Researcher: How does a nanobody hold a site where hydrophobic side chains, charges and a strand's polar backbone sit together? The target is a heavy metal-binding domain-containing protein from Erysipelotrichales.

Target: MIISALPYYLDQTVIEDLGYIYAYDDQLMLSRIVDDSIKEAMKELTKKAEKRGANAILGVHMTITENSRVMLSGQAVVIANVE

Starting nanobody: QVQLVESGGGPVEAGGSLRLSCAASGRTSSISSLAWFRQAPGKEREFLSVLDWRGGRTSIADSVKGRFTMSRDPAKITVYLQMNGLKPEDTAVYYCAATDLTTLDEPLFRYLADDWGQGTQVTVSS

The two are predicted to dock like this:
């Protein structure tokens, strides 16, 4: 799974747009350590992208809520020439 | 689950060169991106370079652009950091890190890195 904060990855072409996705950190974590929350949110985001058949998530954006939950969002896509 | 071992550090005179190596072992099939970081005494860990393992493309921090180059050996699960024109301020412990996601974005790599090496010391004398 390719992850990019930019709306592109290198010069590779998006061949399919699978839509906007978002995920929060895993609610089973009792600790609110931000780094762990980011990793759990990314794990959930990646699962959603994989279910749609994506090989990349572009425009990844992080939002931290008032109660210190981490939300990640991005555009699930298929990009050409990825192994 | 992945072990990373840095080597090639040591003392070097200012203006000299070193090539660091990072050899990966264990569940290496999960590795998708690797990066070099360094940490000088009393400072936070500084990003230097990241490599997309399968694509071979790299991104390098502005602070070392033109002096440092990251590369890979596809026959081994090994990445290198070629360091030229070394300065006393390059004195640090140099770390290799890896993740199972492909990214060239420093902030994303920093949050997503799963495995870190023990580091190799580089000491640049004037």
């Amino acid at each position: 799974m390719i992850i990019s904060a930019l709306p592109y990855y290198l010069d590779q072409t998006v061949i399919e747009d699978l839509g906007y996705i978002y995920a929060y950190d895993d609610q089973l974590m009792l600790s609110r350590i931000v780094d762990d929350s980011i990793k759990e949110a990314m794990k959930e985001l990646t699962k959603k992208a994989e279910k749609r058949g994506a090989n990349a998530i572009l425009g990844v954006h992080m939002t931290i809520t008032e109660n210190s939950r981490v939300m990640l969002s991005g555009q699930a896509v298929v990009i050409a020439n990825v192994e | 689950q992945v072990q990373l071992v840095e080597s090639g550090g040591g003392p070097v005179e200012a203006g000299g060169s070193l090539r660091l190596s990072c050899a990966a072992s264990g569940r290496t099939s999960s590795i998708s991106s690797l990066a070099w970081f360094r940490q000088a005494p009393g400072k936070e860990r500084e990003f230097l370079s990241v490599l997309d393992w399968r694509g071979g493309r790299t991104s390098i921090a502005d602070s070392v652009k033109g002096r440092f180059t990251m590369s890979r050996d596809p026959a081994k699960i090994t990445v290198y950091l070629q360091m030229n024109g070394l300065k006393p301020e390059d004195t640090a412990v140099y770390y290799c890190a890896a993740t199972d996601l492909t990214t060239l974005d420093e902030p994303l790599f920093r949050y997503l890195a799963d495995d870190w090496g023990q580091g190799t010391q580089v000491t640049v004398s004037s």

Modeller: Every structure and outcome here is computed, so treat it as plausible but unmeasured. Numbering is sequential along each chain, not an antibody scheme, and all swaps are in the binder.

Researcher: Is R54Y in CDR2 with T102S in CDR3 an upgrade or a downgrade?

Modeller: A large predicted downgrade. R54 originally rests against target E83, while T102 pairs backbones with target M1 and I3 and touches I2. The variant has no reliable pose, so the cause is unclear.

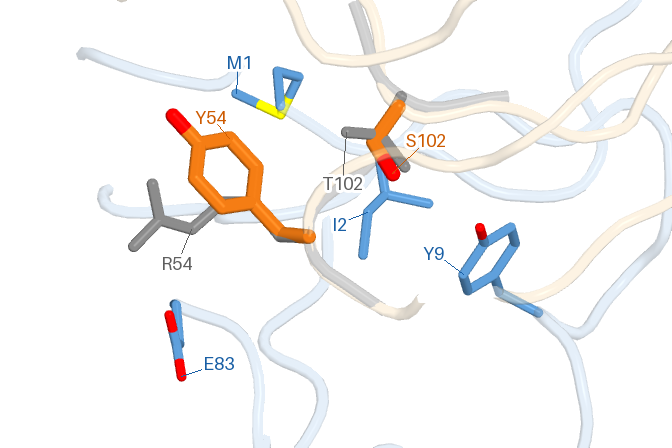
R54Y and T102S overlaid on the earlier pose, with old side chains gray, new ones orange, and target M1, I2, Y9 and E83 blue. Each close-up shows one of several predicted models, with close polar atoms joined by dashes; the discussion ignores those that don't recur across predictions.

Researcher: Does binding get worse or better with L101Y in CDR3?

Modeller: Better, the prediction says. Leucine touches target I3; tyrosine also reaches M42, plausibly because its larger ring spans strand and helix. Binder R54 gains a hydrogen bond to target E83's backbone. L101Y stays.

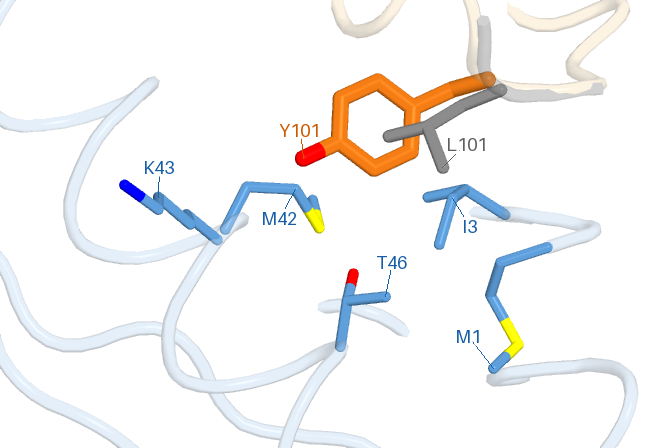
L101Y near target I3 and M42.

Researcher: Does binding go down after T102R?

Modeller: No, it is predicted to stay level. Arginine keeps the backbone pairing, which needs no side-chain atoms, and trades contact with target Y9 for a hydrogen bond to E83's backbone. The swap is set aside.

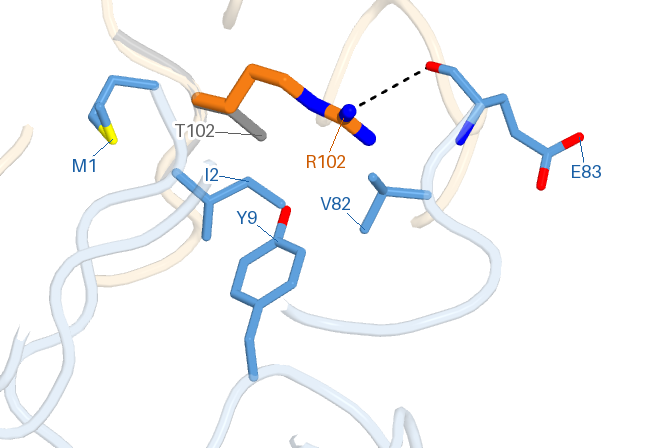
T102R near target I2, Y9 and E83.

Researcher: Would T102R with S32G in CDR1 hurt the grip?

Modeller: No, the modelled grip improves. R102 keeps the pairing, and binder Y101 gains target T46. Since T102R alone is neutral, glycine seems to matter. Position 32 has no stable target contact either way, so its effect may be indirect. Both swaps stay.

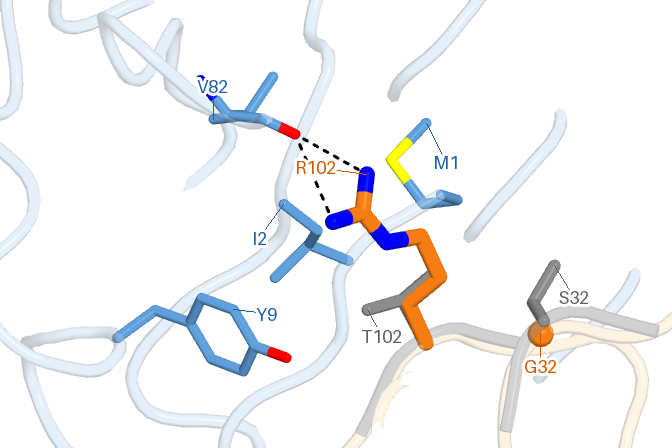
T102R and S32G, with target M1, I2, Y9 and V82.

Researcher: Rate G55T in CDR2, plus D105S and Y111R in CDR3, for affinity.

Modeller: Predicted null. Serine preserves aspartate's hydrogen bond to target A5's backbone. Position 111 keeps target I38 but loses M62, position 55 grazes V82 instead of E83, and binder Y101 loses T46. None is adopted.

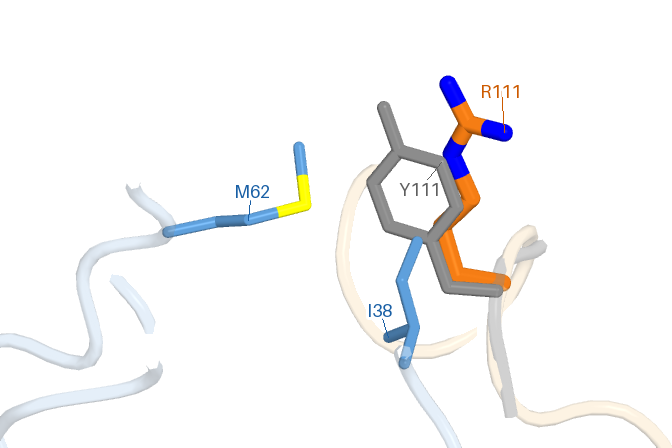
Y111R near target I38 and M62.

Researcher: Are P107Y, Y111R and A113V, all in CDR3, an upgrade or a downgrade?

Modeller: A predicted upgrade. Y107 brushes target M62, where proline has no lasting contact. R111 keeps target I38, V113 keeps the backbone hydrogen bond to target K39, and binder D105 gains a bond to target S4. No swap earns sole credit; all join the best design so far.

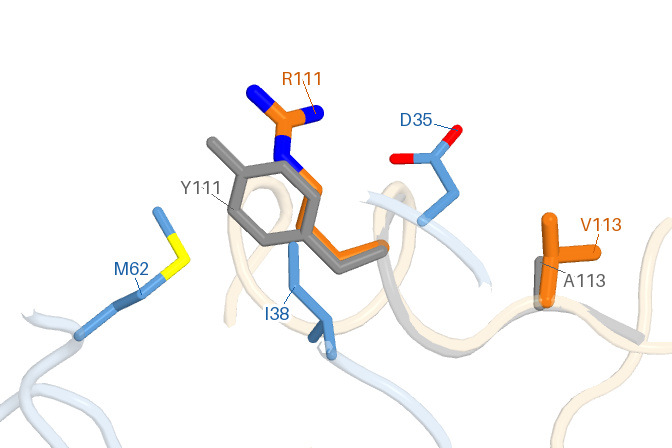
Y111R and A113V, with target D35, I38 and M62.

Researcher: Is binding worse or better with L104I and L108Y in CDR3?

Modeller: Predicted worse. Position 104 still touches target Y9 and L10. Y108 loses target S4 but adds M42 and a hydrogen bond to V60's backbone, while binder D105 loses its S4 bond. Added contacts need not mean a better fit.

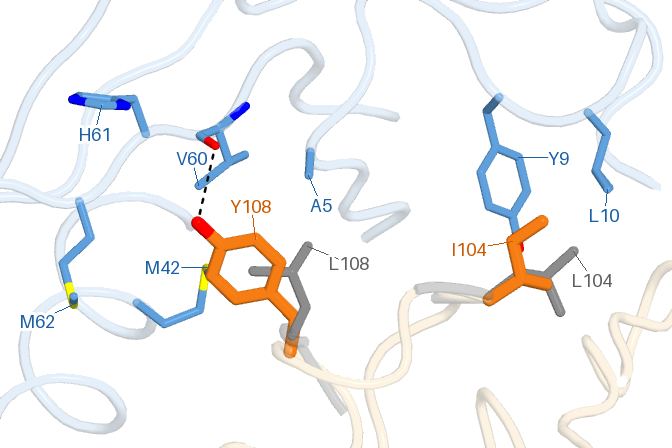
L104I and L108Y near target Y9, L10, M42 and V60.

Researcher: Does binding drop after D105H, L112V and D114E in CDR3?

Modeller: Yes, predicted binding drops sharply. Histidine loses the hydrogen bond to target S4, valine trades target K39 for I3, and glutamate loses D114's salt bridge to K39 despite its identical charge. Any could contribute.

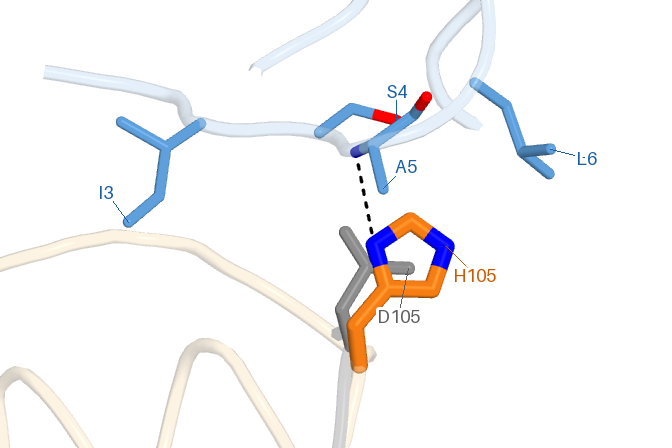
D105H near target S4, A5 and L6.

Researcher: Would L104D hurt the grip?

Modeller: Yes, the computed grip weakens greatly. Aspartate still meets target Y9 and L10, even bonding to L10's backbone, but binder D105 loses its S4 bond. Burying charge against those largely nonpolar side chains is probably costly.

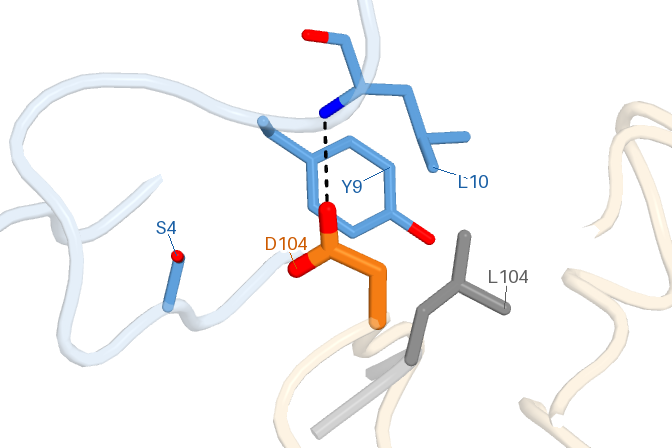
L104D near target S4, Y9 and L10.

Researcher: Rate R54Q with R102K for affinity.

Modeller: Strongly negative, as modelled. Glutamine hydrogen-bonds to target E83, which R54 only skims. Lysine keeps the pairing but loses arginine's bond to E83's backbone. These small changes hardly explain the fall.

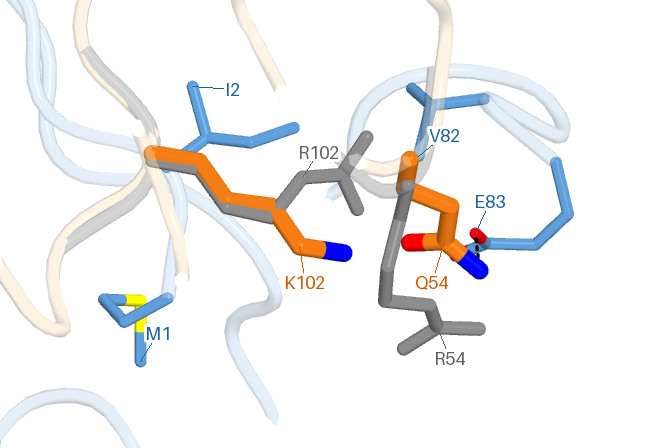
R54Q and R102K near target M1, I2 and E83.

Researcher: Is R102W an upgrade or a downgrade?

Modeller: A large predicted downgrade. Tryptophan keeps the pairing and leans on target M1, but the E83 bond goes and binder L104 loses target Y9. Threonine manages without that bond, so the bulky ring may be displacing the loop.

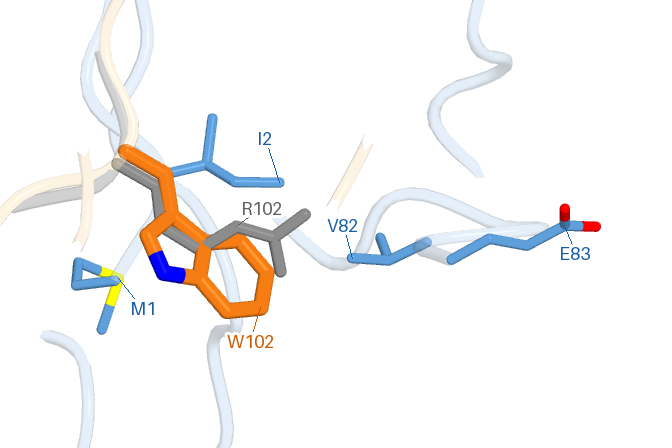
R102W near target M1, I2 and E83.

Researcher: Does binding get worse or better with R102Y, T103L and L108F?

Modeller: Worse, by prediction. Leucine lacks threonine's hydroxyl and loses the hydrogen bond to target I3's backbone. Y102 drops the E83 bond, and binder D105 loses its bonds to target S4 and A5. F108 reaches target M42, apparently without compensating.

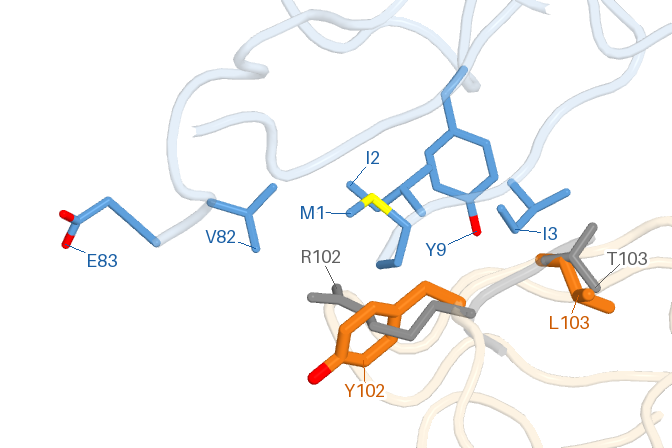
R102Y and T103L near target I2, I3 and E83.

Researcher: Does binding go down after L108D?

Modeller: Yes, predicted binding falls steeply. Leucine nestles against target I3, S4, A5 and V60; aspartate offers only a hydrogen bond to A5's backbone. This mostly hydrophobic patch probably tolerates a short, charged side chain poorly.

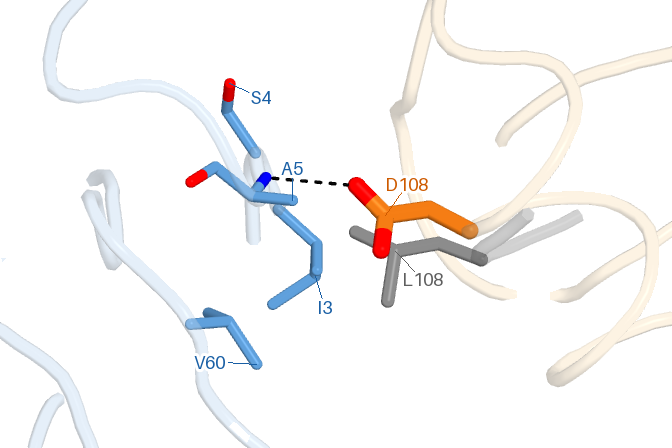
L108D near target I3, S4, A5 and V60.

Researcher: Would D105P hurt the grip?

Modeller: Yes, a large loss is expected. Proline still touches target S4 and A5 but bonds to neither, and binder R102 loses its pairing with target I3. Proline's rigid ring, lacking a backbone NH, may distort the loop.

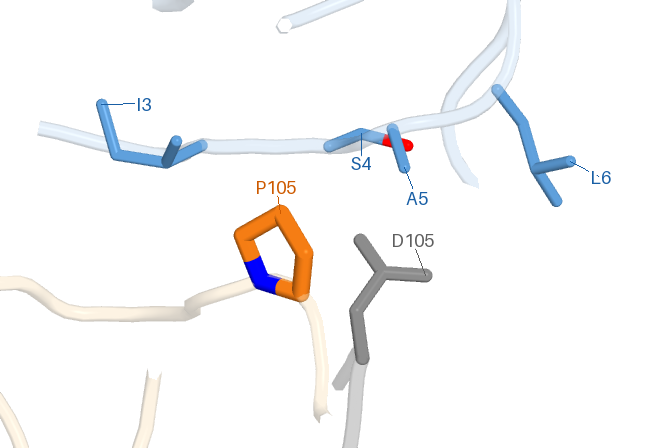
D105P near target I3, S4 and A5.

Researcher: Rate Y107R, L108P and V113I for affinity.

Modeller: Strongly negative, by prediction. The old residues contact target M62, the patch around A5, and K39, respectively. No dependable pose emerges, so contacts cannot assign blame.

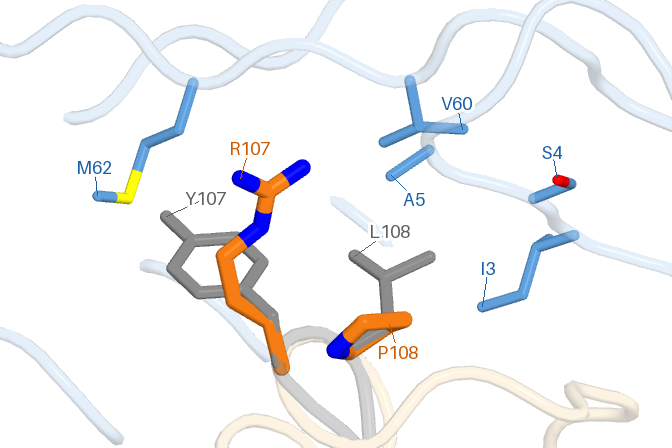
L108P and Y107R overlaid on the earlier pose, near target A5, V60 and M62.

Researcher: Are T103Q, Y107F and L108W an upgrade or a downgrade?

Modeller: A computed downgrade. F107 settles against target M62, but W108 leaves target I3, S4 and A5 for M42 and L72. Binder positions 103 and 105 lose their hydrogen bonds, suggesting that the new packing comes at the strand's expense.

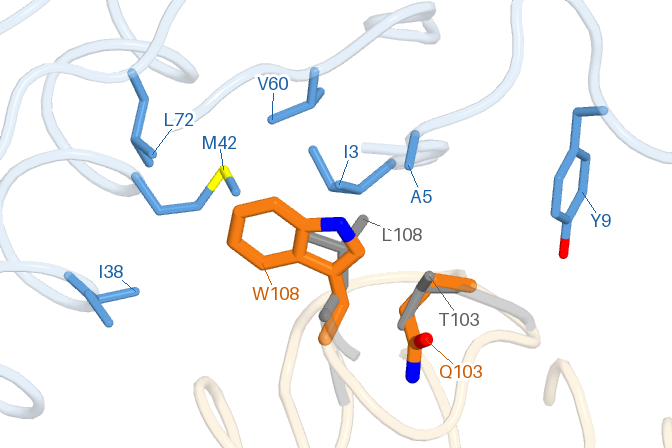
L108W and T103Q near target I3, M42, V60 and L72.

Researcher: Is binding worse or better with D105N and L112P?

Modeller: Predicted far worse. D105 normally bonds to target S4 and A5, and L112 lies against target K39 and M42. Lost charge or a constrained backbone could matter, but the variant's pose is too uncertain to tell.

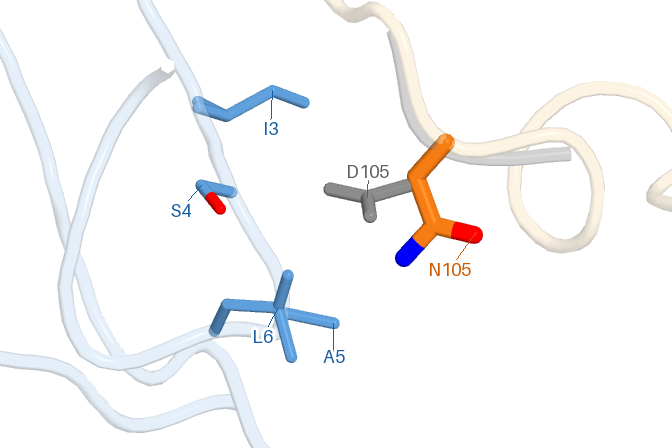
D105N overlaid on the earlier pose, near target S4 and A5.

Researcher: Does binding drop after R57A in CDR2 with Y101F?

Modeller: No, modelled binding holds level. Alanine gives up a salt bridge to target D11; phenylalanine keeps target I3 and M42 and adds K43. The bridge and tyrosine's hydroxyl look dispensable, unless the effects cancel. Neither swap is kept.

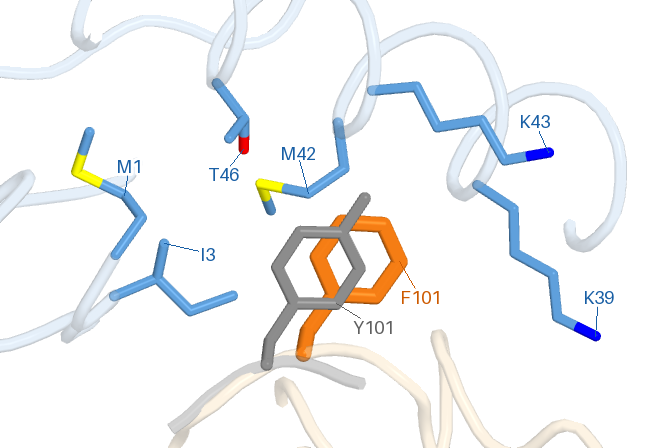
Y101F near target I3, M42 and K43.

Researcher: Would D105N with Y107L hurt the grip?

Modeller: Yes, the predicted grip is much weaker. Asparagine loses the hydrogen bonds and merely grazes target A5, L107 leaves target M62, and binder L108 loses target V60. Both D105N variants fare badly, though neither isolates it.

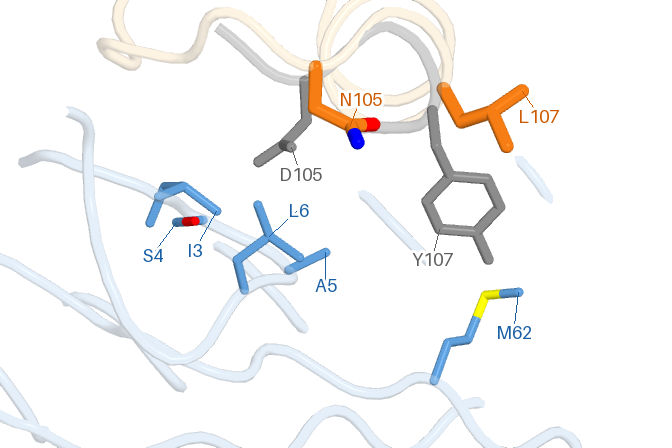
D105N and Y107L near target S4, A5 and M62.

Researcher: Which design is best overall?

Modeller: The one carrying S32G, L101Y, T102R, P107Y, Y111R and A113V, predicted to bind far better than the start.

Final sequence: QVQLVESGGGPVEAGGSLRLSCAASGRTSSIGSLAWFRQAPGKEREFLSVLDWRGGRTSIADSVKGRFTMSRDPAKITVYLQMNGLKPEDTAVYYCAATDYRTLDEYLFRRLVDDWGQGTQVTVSS

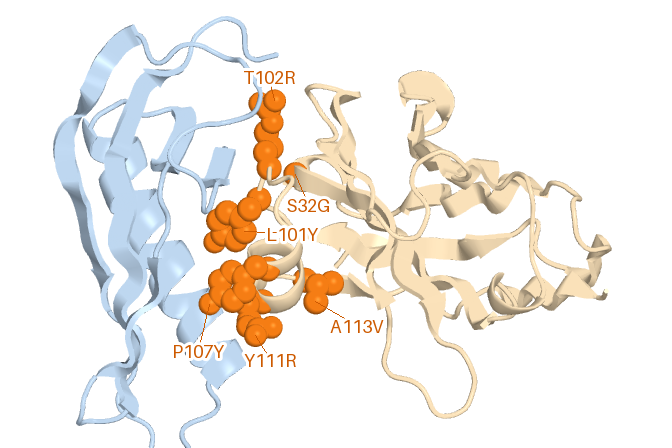
The final complex, with the target pale blue, the binder pale orange and changed side chains as orange spheres.

Researcher: What does this target want from a binder?

Modeller: The predictions favor a CDR3 that pairs backbones with target M1 and I3, flanked by fitted hydrophobic side chains: an aromatic at 101 spanning target I3 and M42, leucine at 104 against Y9 and L10, and leucine at 108 against I3, A5 and V60. Small polar residues at 103 and 105 supply hydrogen bonds, and arginine at 102 does best alongside glycine at 32. Along the target's helix, binder residues 111 to 114 meet I38, K39 and M42, with D114 supplying a salt bridge.

They disfavor aspartate at 104 or 108, tryptophan at 102 and proline at 105. Aromatics at 108 also look unpromising, though they appear only alongside other swaps.